User: The target is a concanavalin A-like lectin/glucanase domain-containing protein from leotiomyceta, and the binder is a 67-residue minibinder.

Target sequence: MSAQGRLWDNQHGVEGEVEAGKGQITRYSNGQPTRFTFKKRFQRTPNVQITPILTNRHGTFNPFYLYLMNPSGGPPADEDGFYLGIWSKAGVSIDFEYFATGIYDGEDL

Starting design: ERIIYYERYEKGDKTITIIETERYIQVIVRRGGNQLVSIYIPKVPEEYRDEAIEEMLAKAEEILDAQ

This is the structural model for those sequences.
């Protein structure tokens, strides 16, 4: 069994290949990455940025982890979506924001 | 998102990038320009920051070995 999730509140940039939105991921057992599909296919592989939404946990070090990784060893994102996993104790459900842009190929300014 | 802290270094055949913003800490592991994994946690209190980064690096290694 693996993590499950969905995306909602999608916004897609008309003047560029940009999609931003919210999603949710739930860990059930081993935290294997799950597939998230963009609302619209990118023309080139986007750069995907994830921001976890957390409302507490101060003063401790041991949080959950969100990670972008293709379970098959390929790229963590492609033109149709991305693979996101969660490492935590079982049953944790985390909301996140995502921002995908097709004008980056992994090089930052 | 404004970057508060940035560090990049080599370890073996991998490049490690640590990024801290106002909302999260991110560790990216690359090999030959290809991203192998990117790990995110929410911001932690400053007194735990170094320990959190060390744990993220250890977790990254664990995740890569398990996959």
């Amino acid at each position: 069994m693996s993590a499950q999730g969905r995306l909602w509140d999608n916004q897609h940039g008309v003047e560029g290949e940009v999609e931003a939105g919210k999603g949710q991921i739930t860990r059930y057992s081993n935290g294997q990455p799950t597939r998230f599909t963009f609302k619209k296919r990118f023309q080139r592989t986007p750069n995907v940025q994830i921001t976890p939404i957390l409302t507490n946990r101060h003063g401790t070090f041991n949080p959950f982890y969100l990670y972008l990784m293709n379970p098959s060893g390929g790229p963590p994102a492609d033109e149709d979506g991305f693979y996101l996993g969660i490492w935590s104790k079982a049953g944790v459900s985390i909301d996140f924001e995502y921002f995908a842009t097709g004008i980056y190929d992994g090089e930052d300014l | 998102e404004r970057i508060i802290y940035y560090e990049r270094y080599e370890k073996g055949d991998k490049t490690i990038t640590i990024i801290e913003t106002e909302r999260y800490i991110q560790v990216i592991v690359r090999r030959g320009g290809n991203q192998l994994v990117s790990i995110y946690i929410p911001k932690v209190p400053e007194e735990y920051r170094d320990e959190a980064i060390e744990e993220m690096l250890a977790k990254a290694e664990e995740i890569l070995d398990a996959q």

How does this design sit on the target?

Model: It has no reliably predicted placement, so its contacts cannot be assigned. All structures and outcomes here come from computation, with no experimental measurement behind them. Each trial makes a mutation in the best design so far, called the reference, and is judged against it.

User: Trial 1 is E55H, in the binder's helix. Would you call the result a stronger or weaker binder?

Model: Weaker, by prediction. Negatively charged Glu55 becomes a mostly neutral, aromatic histidine. Neither version has a dependable position on the target, so contacts cannot explain the difference.

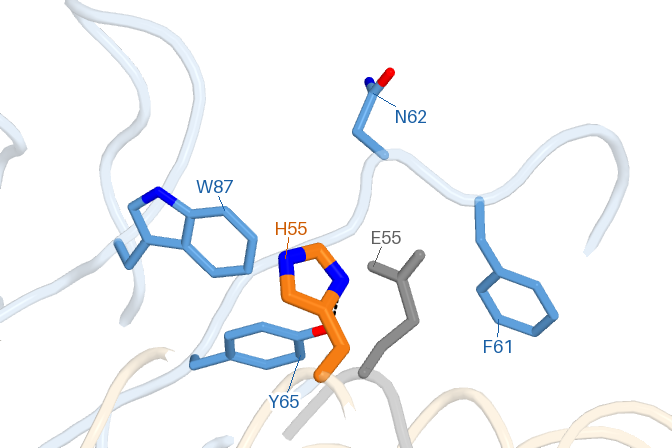
E55H with target Phe61, Asn62, Tyr65 and Trp87; close-ups show the old side chain in gray, the new one in orange and target residues in blue. Here and below, any dashes link polar atoms that lie close in one sampled model; the text follows the consensus of the predictions, so the two can differ.

User: Is S38N, in the binder's fourth strand, harmful or helpful to the complex?

Model: It is predicted to be harmful. Asparagine is larger than serine and generally less suited to strands, which might matter, but the binder's placement is uncertain before and after.

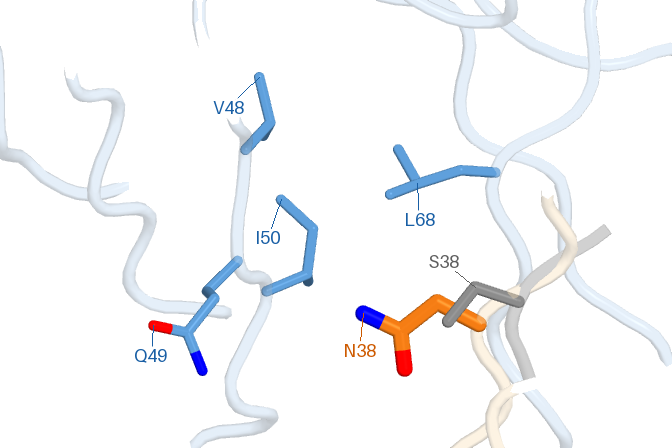
S38N with target Val48, Gln49, Ile50 and Leu68.

User: Does S38F, at the same position, make the binder less effective?

Model: Yes, less effective in the predictions. Exchanging a small hydroxyl for a large hydrophobic ring still leaves the complex unresolved, with no contacts to interpret.

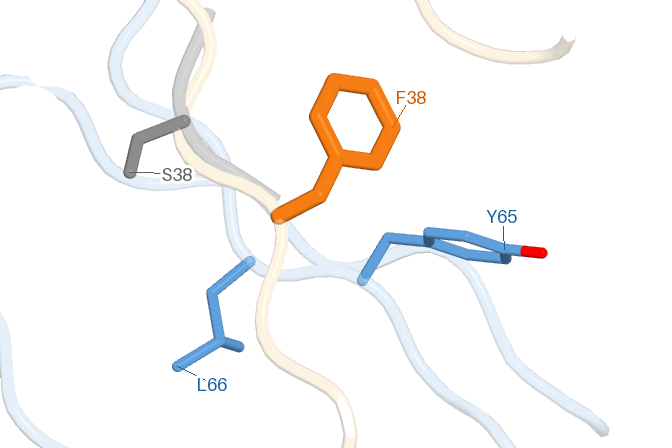
S38F, with the old binder laid onto the new pose, and target Tyr65 and Leu66.

User: Should E55L, back in the helix, be considered a downgrade from the reference?

Model: Yes, a predicted downgrade. Leucine suits helices and replaces a charge with a nonpolar surface, but no clear binding arrangement emerges.

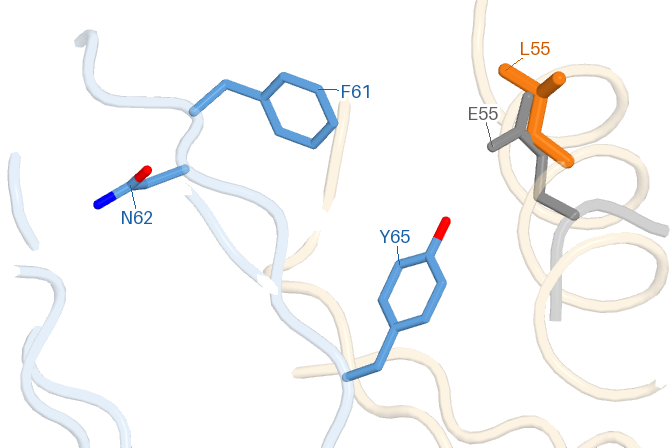
E55L with target Phe61, Asn62 and Tyr65.

User: With R30G in the binder's third strand, is binding stronger or weaker?

Model: Weaker, as modelled. Glycine removes the long, positive side chain and may loosen the strand, though neither version is placed well enough to tell. The starting design remains the reference.

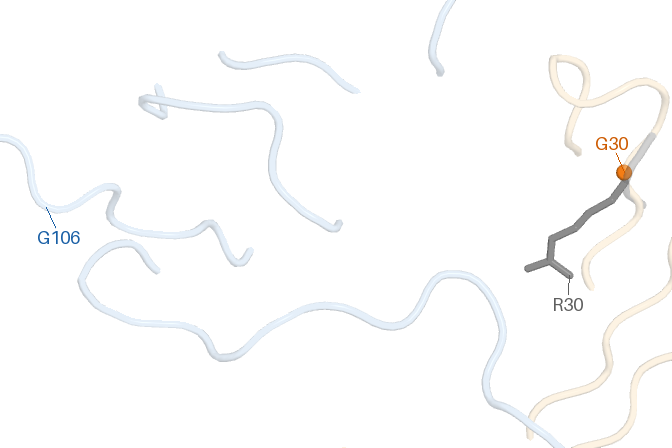
R30G with target Gly106.

User: Trial 6 is I41S, in the fourth strand. Does it harm or help?

Model: It helps predicted binding. With Ile41 the binder has no settled position; with Ser41 it takes one, and the serine rests against target Tyr65. One inference is that a smaller side chain lets the strand approach the target more closely. I41S is carried forward.

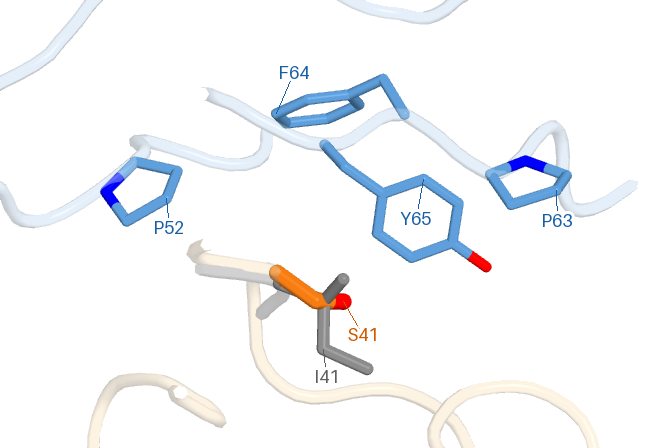
I41S with target Pro52, Pro63, Phe64 and Tyr65.

User: Does S41V make this new reference less effective at binding?

Model: Yes, it is computed to be less effective. Val41 keeps serine's contact with target Tyr65 and adds target Pro63. Binder Tyr24 also reaches target Pro52, and binder Tyr48 reaches target Phe61. These extra contacts do not explain the decline. Valine branches near the backbone, as isoleucine does, and that shape may fit poorly here. Ser41 stays.

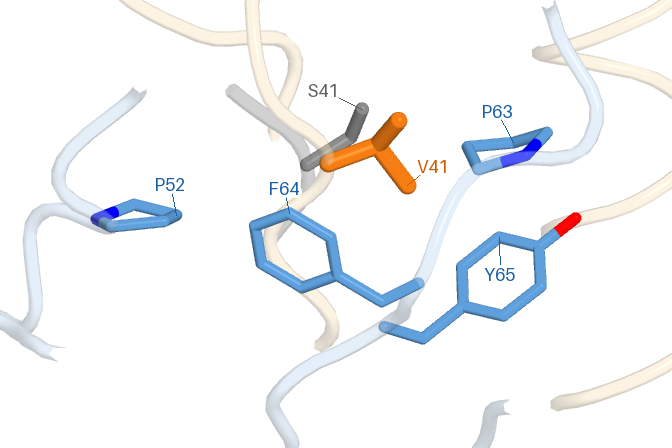
S41V with target Pro52, Pro63, Phe64 and Tyr65.

User: Would V37L, earlier in the same strand, count as a downgrade?

Model: No, a predicted upgrade. Val37 touches target Met69, whereas Leu37 lies against both Met69 and Tyr67. Its longer hydrophobic side chain plausibly spans this patch better.

Elsewhere, binder Ser38 gains contact with target Leu68, and binder Tyr40 gains a hydrogen bond to the backbone of target Ile50. Binder Val44 and Pro45 lose contact with target Phe61. The reference now carries I41S and V37L.

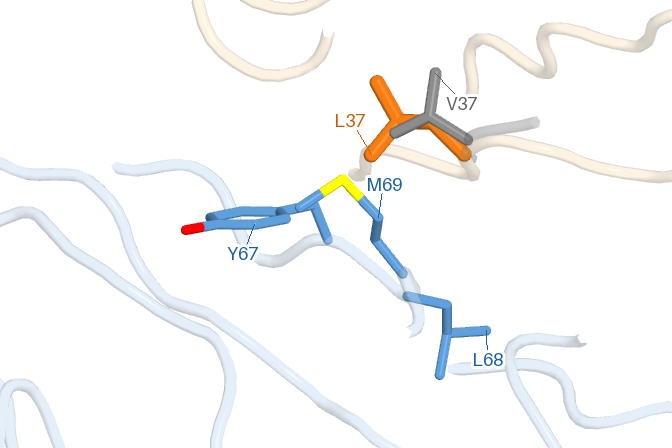
V37L with target Tyr67, Leu68 and Met69.

User: If A60S is made in the helix, is the result a stronger or weaker binder?

Model: It is expected to be weaker. Neither Ala60 nor Ser60 contacts the target consistently, so the interface offers no explanation. Serine favors helices less than alanine does, which suggests a cost to the binder's own fold.

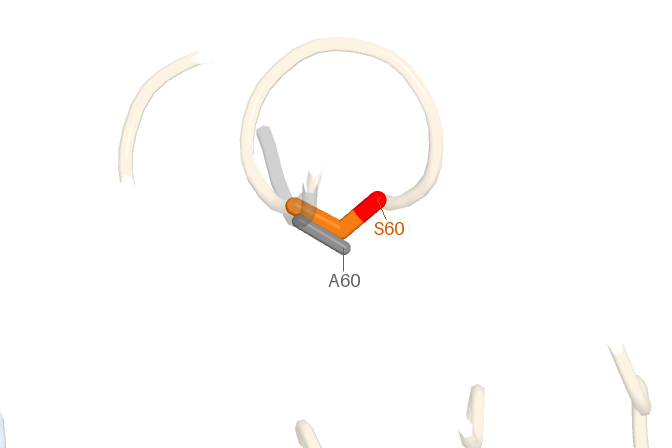
A60S, with no target residue close enough to be drawn.

User: Trial 10 repeats S38N on the current reference. Harmful or helpful?

Model: Very harmful, by prediction. Binder Ser38 sits against target Leu68, and their backbones share a hydrogen bond, as paired strands do. With Asn38 the binder can no longer be placed reliably. Asparagine has the same backbone groups, so its bulk or conformational preferences may be disturbing the pairing.

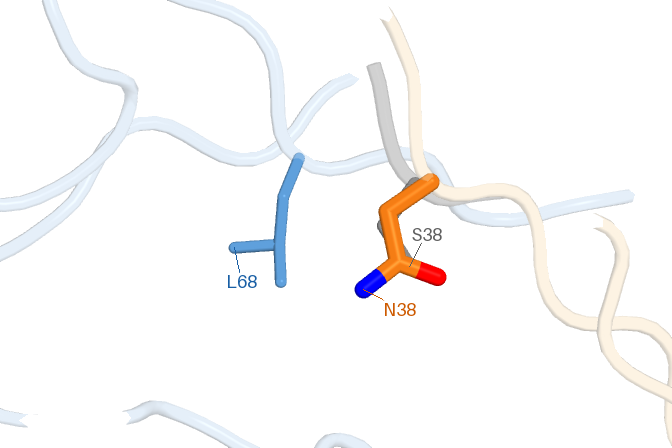
S38N with target Leu68.

User: Does E51D, in the helix, render the binder less effective?

Model: Yes, modelled binding is weaker. Glu51 only grazes target Phe61, and the shorter Asp51 has no lasting contact. The charge is unchanged, so reduced reach or aspartate's poorer fit to helices may be responsible. Binder Val44 and Pro45 regain target Phe61, but the mutation is not kept.

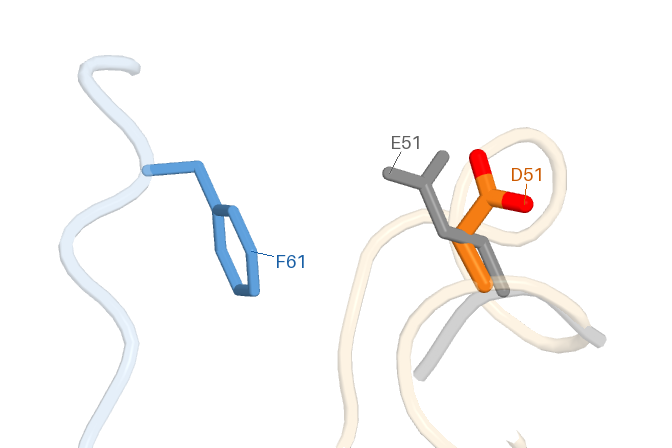
E51D with target Phe61.

User: Is R30I, in the third strand, a step down from the reference?

Model: Yes, a step down in the predictions. Isoleucine usually suits strands, but neither it nor Arg30 holds a contact with the target, and the cause is unclear. The reference still has only I41S and V37L.

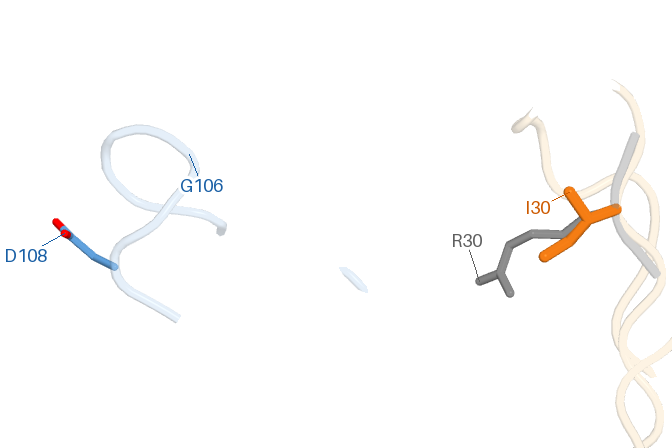
R30I with target Gly106 and Asp108.

User: Trial 13 returns to E55H in the helix. Stronger or weaker?

Model: Much stronger, as predicted. Glu55 lies against target Tyr65 and hydrogen-bonds to it. His55 preserves both interactions and also meets target Trp87, while binder Lys59 gains contact with Tyr65. Histidine offers a flat ring that can still hydrogen-bond, which probably suits these aromatic neighbors better than a carboxylate.

The same mutation is unfavorable in the starting design, so its benefit appears to depend on the interface present with Ser41 and Leu37. E55H joins them in the reference.

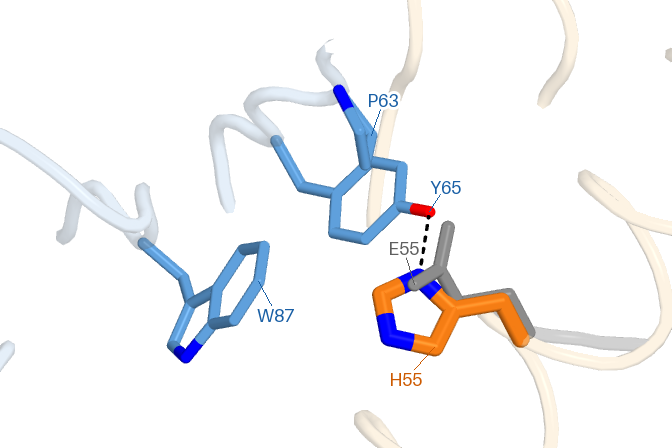
E55H with target Pro63, Tyr65 and Trp87.

User: Is M56W, at the next helix position, harmful or helpful?

Model: It is computed to be severely harmful. Met56 presses against target Tyr65, whereas the Trp56 variant has no trustworthy placement. A bulky, rigid indole may not fit where flexible methionine does.

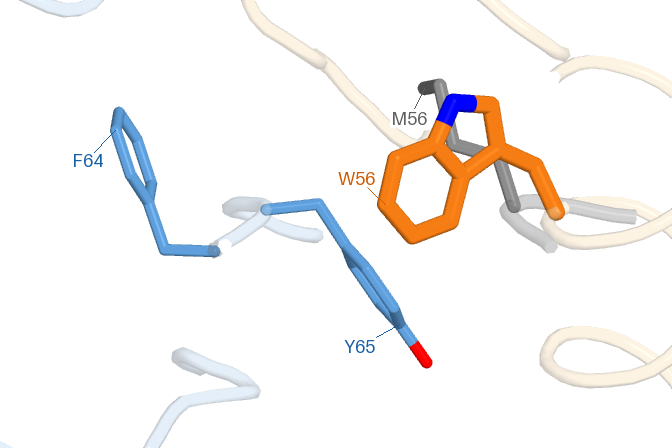
M56W with target Phe64 and Tyr65.

User: And does M56D leave the binder less effective?

Model: Yes, far less effective in the predictions. Aspartate puts a short, charged side chain where methionine meets the ring of target Tyr65, and the complex again becomes ill-defined. Together, the two substitutions suggest a need for a nonpolar side chain of moderate size.

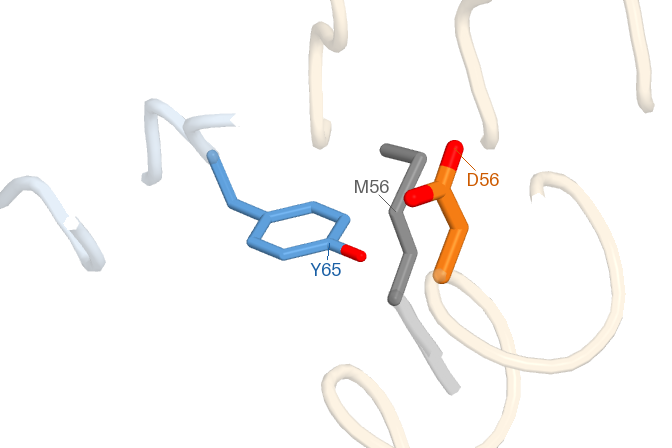
M56D with target Tyr65.

User: Should Y40E, in the fourth strand, be considered a downgrade?

Model: Yes, a large predicted downgrade. Binder Tyr40 nestles among target Gln49, Ile50, Pro52 and Leu68. It hydrogen-bonds to Gln49 and the backbone of Ile50, and its own backbone pairs with that of target Leu66. With Glu40, no dependable arrangement remains. Glutamate probably cannot replace the ring's broad surface, and burying its charge would be costly.

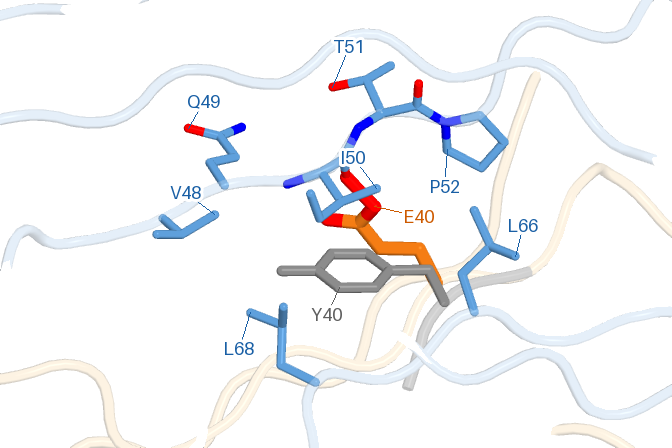
Y40E with target Gln49, Ile50, Pro52, Leu66 and Leu68.

User: With S41N next door, would you expect stronger or weaker binding?

Model: Much weaker, as modelled. Ser41 touches target Tyr65, while Asn41 leaves the binder's position uncertain. Polarity alone therefore seems insufficient. Isoleucine, valine and asparagine are all larger than serine and all fare worse, which points to limited room.

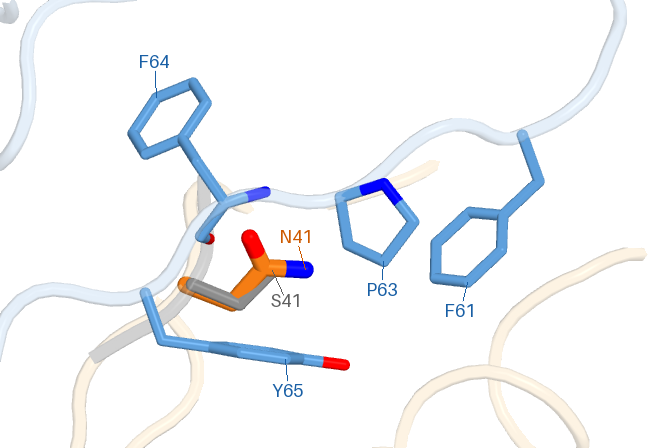
S41N with target Phe61, Pro63, Phe64 and Tyr65.

User: Which design is best overall?

Model: The one from trial 13, carrying V37L, I41S and E55H. It is predicted to bind far better than the starting design, and its interface is modelled with confidence.

Final design: ERIIYYERYEKGDKTITIIETERYIQVIVRRGGNQLLSIYSPKVPEEYRDEAIEHMLAKAEEILDAQ

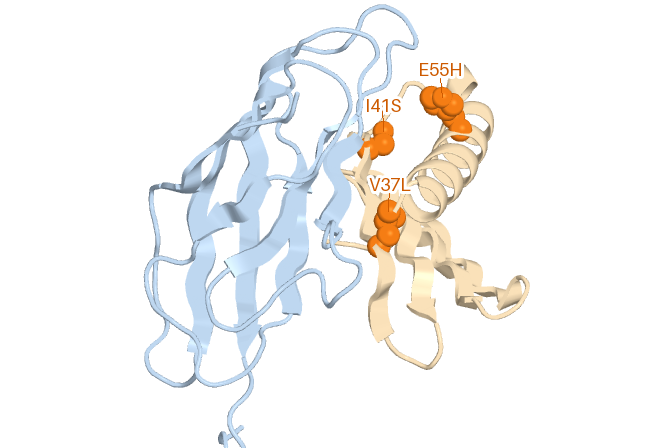
The whole final complex, with the target in pale blue, the binder in pale orange and the side chains changed by V37L, I41S and E55H as orange spheres.

User: What does this target want from a binder?

Model: The predictions favor a strand that pairs with the target's backbone, joining binder Ser38 to target Leu68 and binder Tyr40 to target Leu66. Along it, they favor leucine's hydrophobic reach at 37, small serines at 38 and 41, and tyrosine's ring and hydroxyl at 40. Binder Ile39 adds contact with target Tyr65 and Tyr67, and binder Pro42 with target Pro52, Leu54 and Phe64, though neither is varied.

They also favor a helix covering target Tyr65 and Trp87, with a hydrogen-bonding ring at binder position 55 and flexible, nonpolar methionine at 56, supported by Lys59. Other untested contacts include binder Ile63 and Gln67 on target Met69, a hydrogen bond from binder Tyr24 to target Gln49, and a salt bridge from binder Arg23 to target Glu97.

The predictions disfavor larger side chains at 38 and 41, negative charge at 40 or 56, and a bulky ring at 56. Positions with little or no target contact also call for care, since the mutations at 30, 51 and 60 all weaken predicted binding.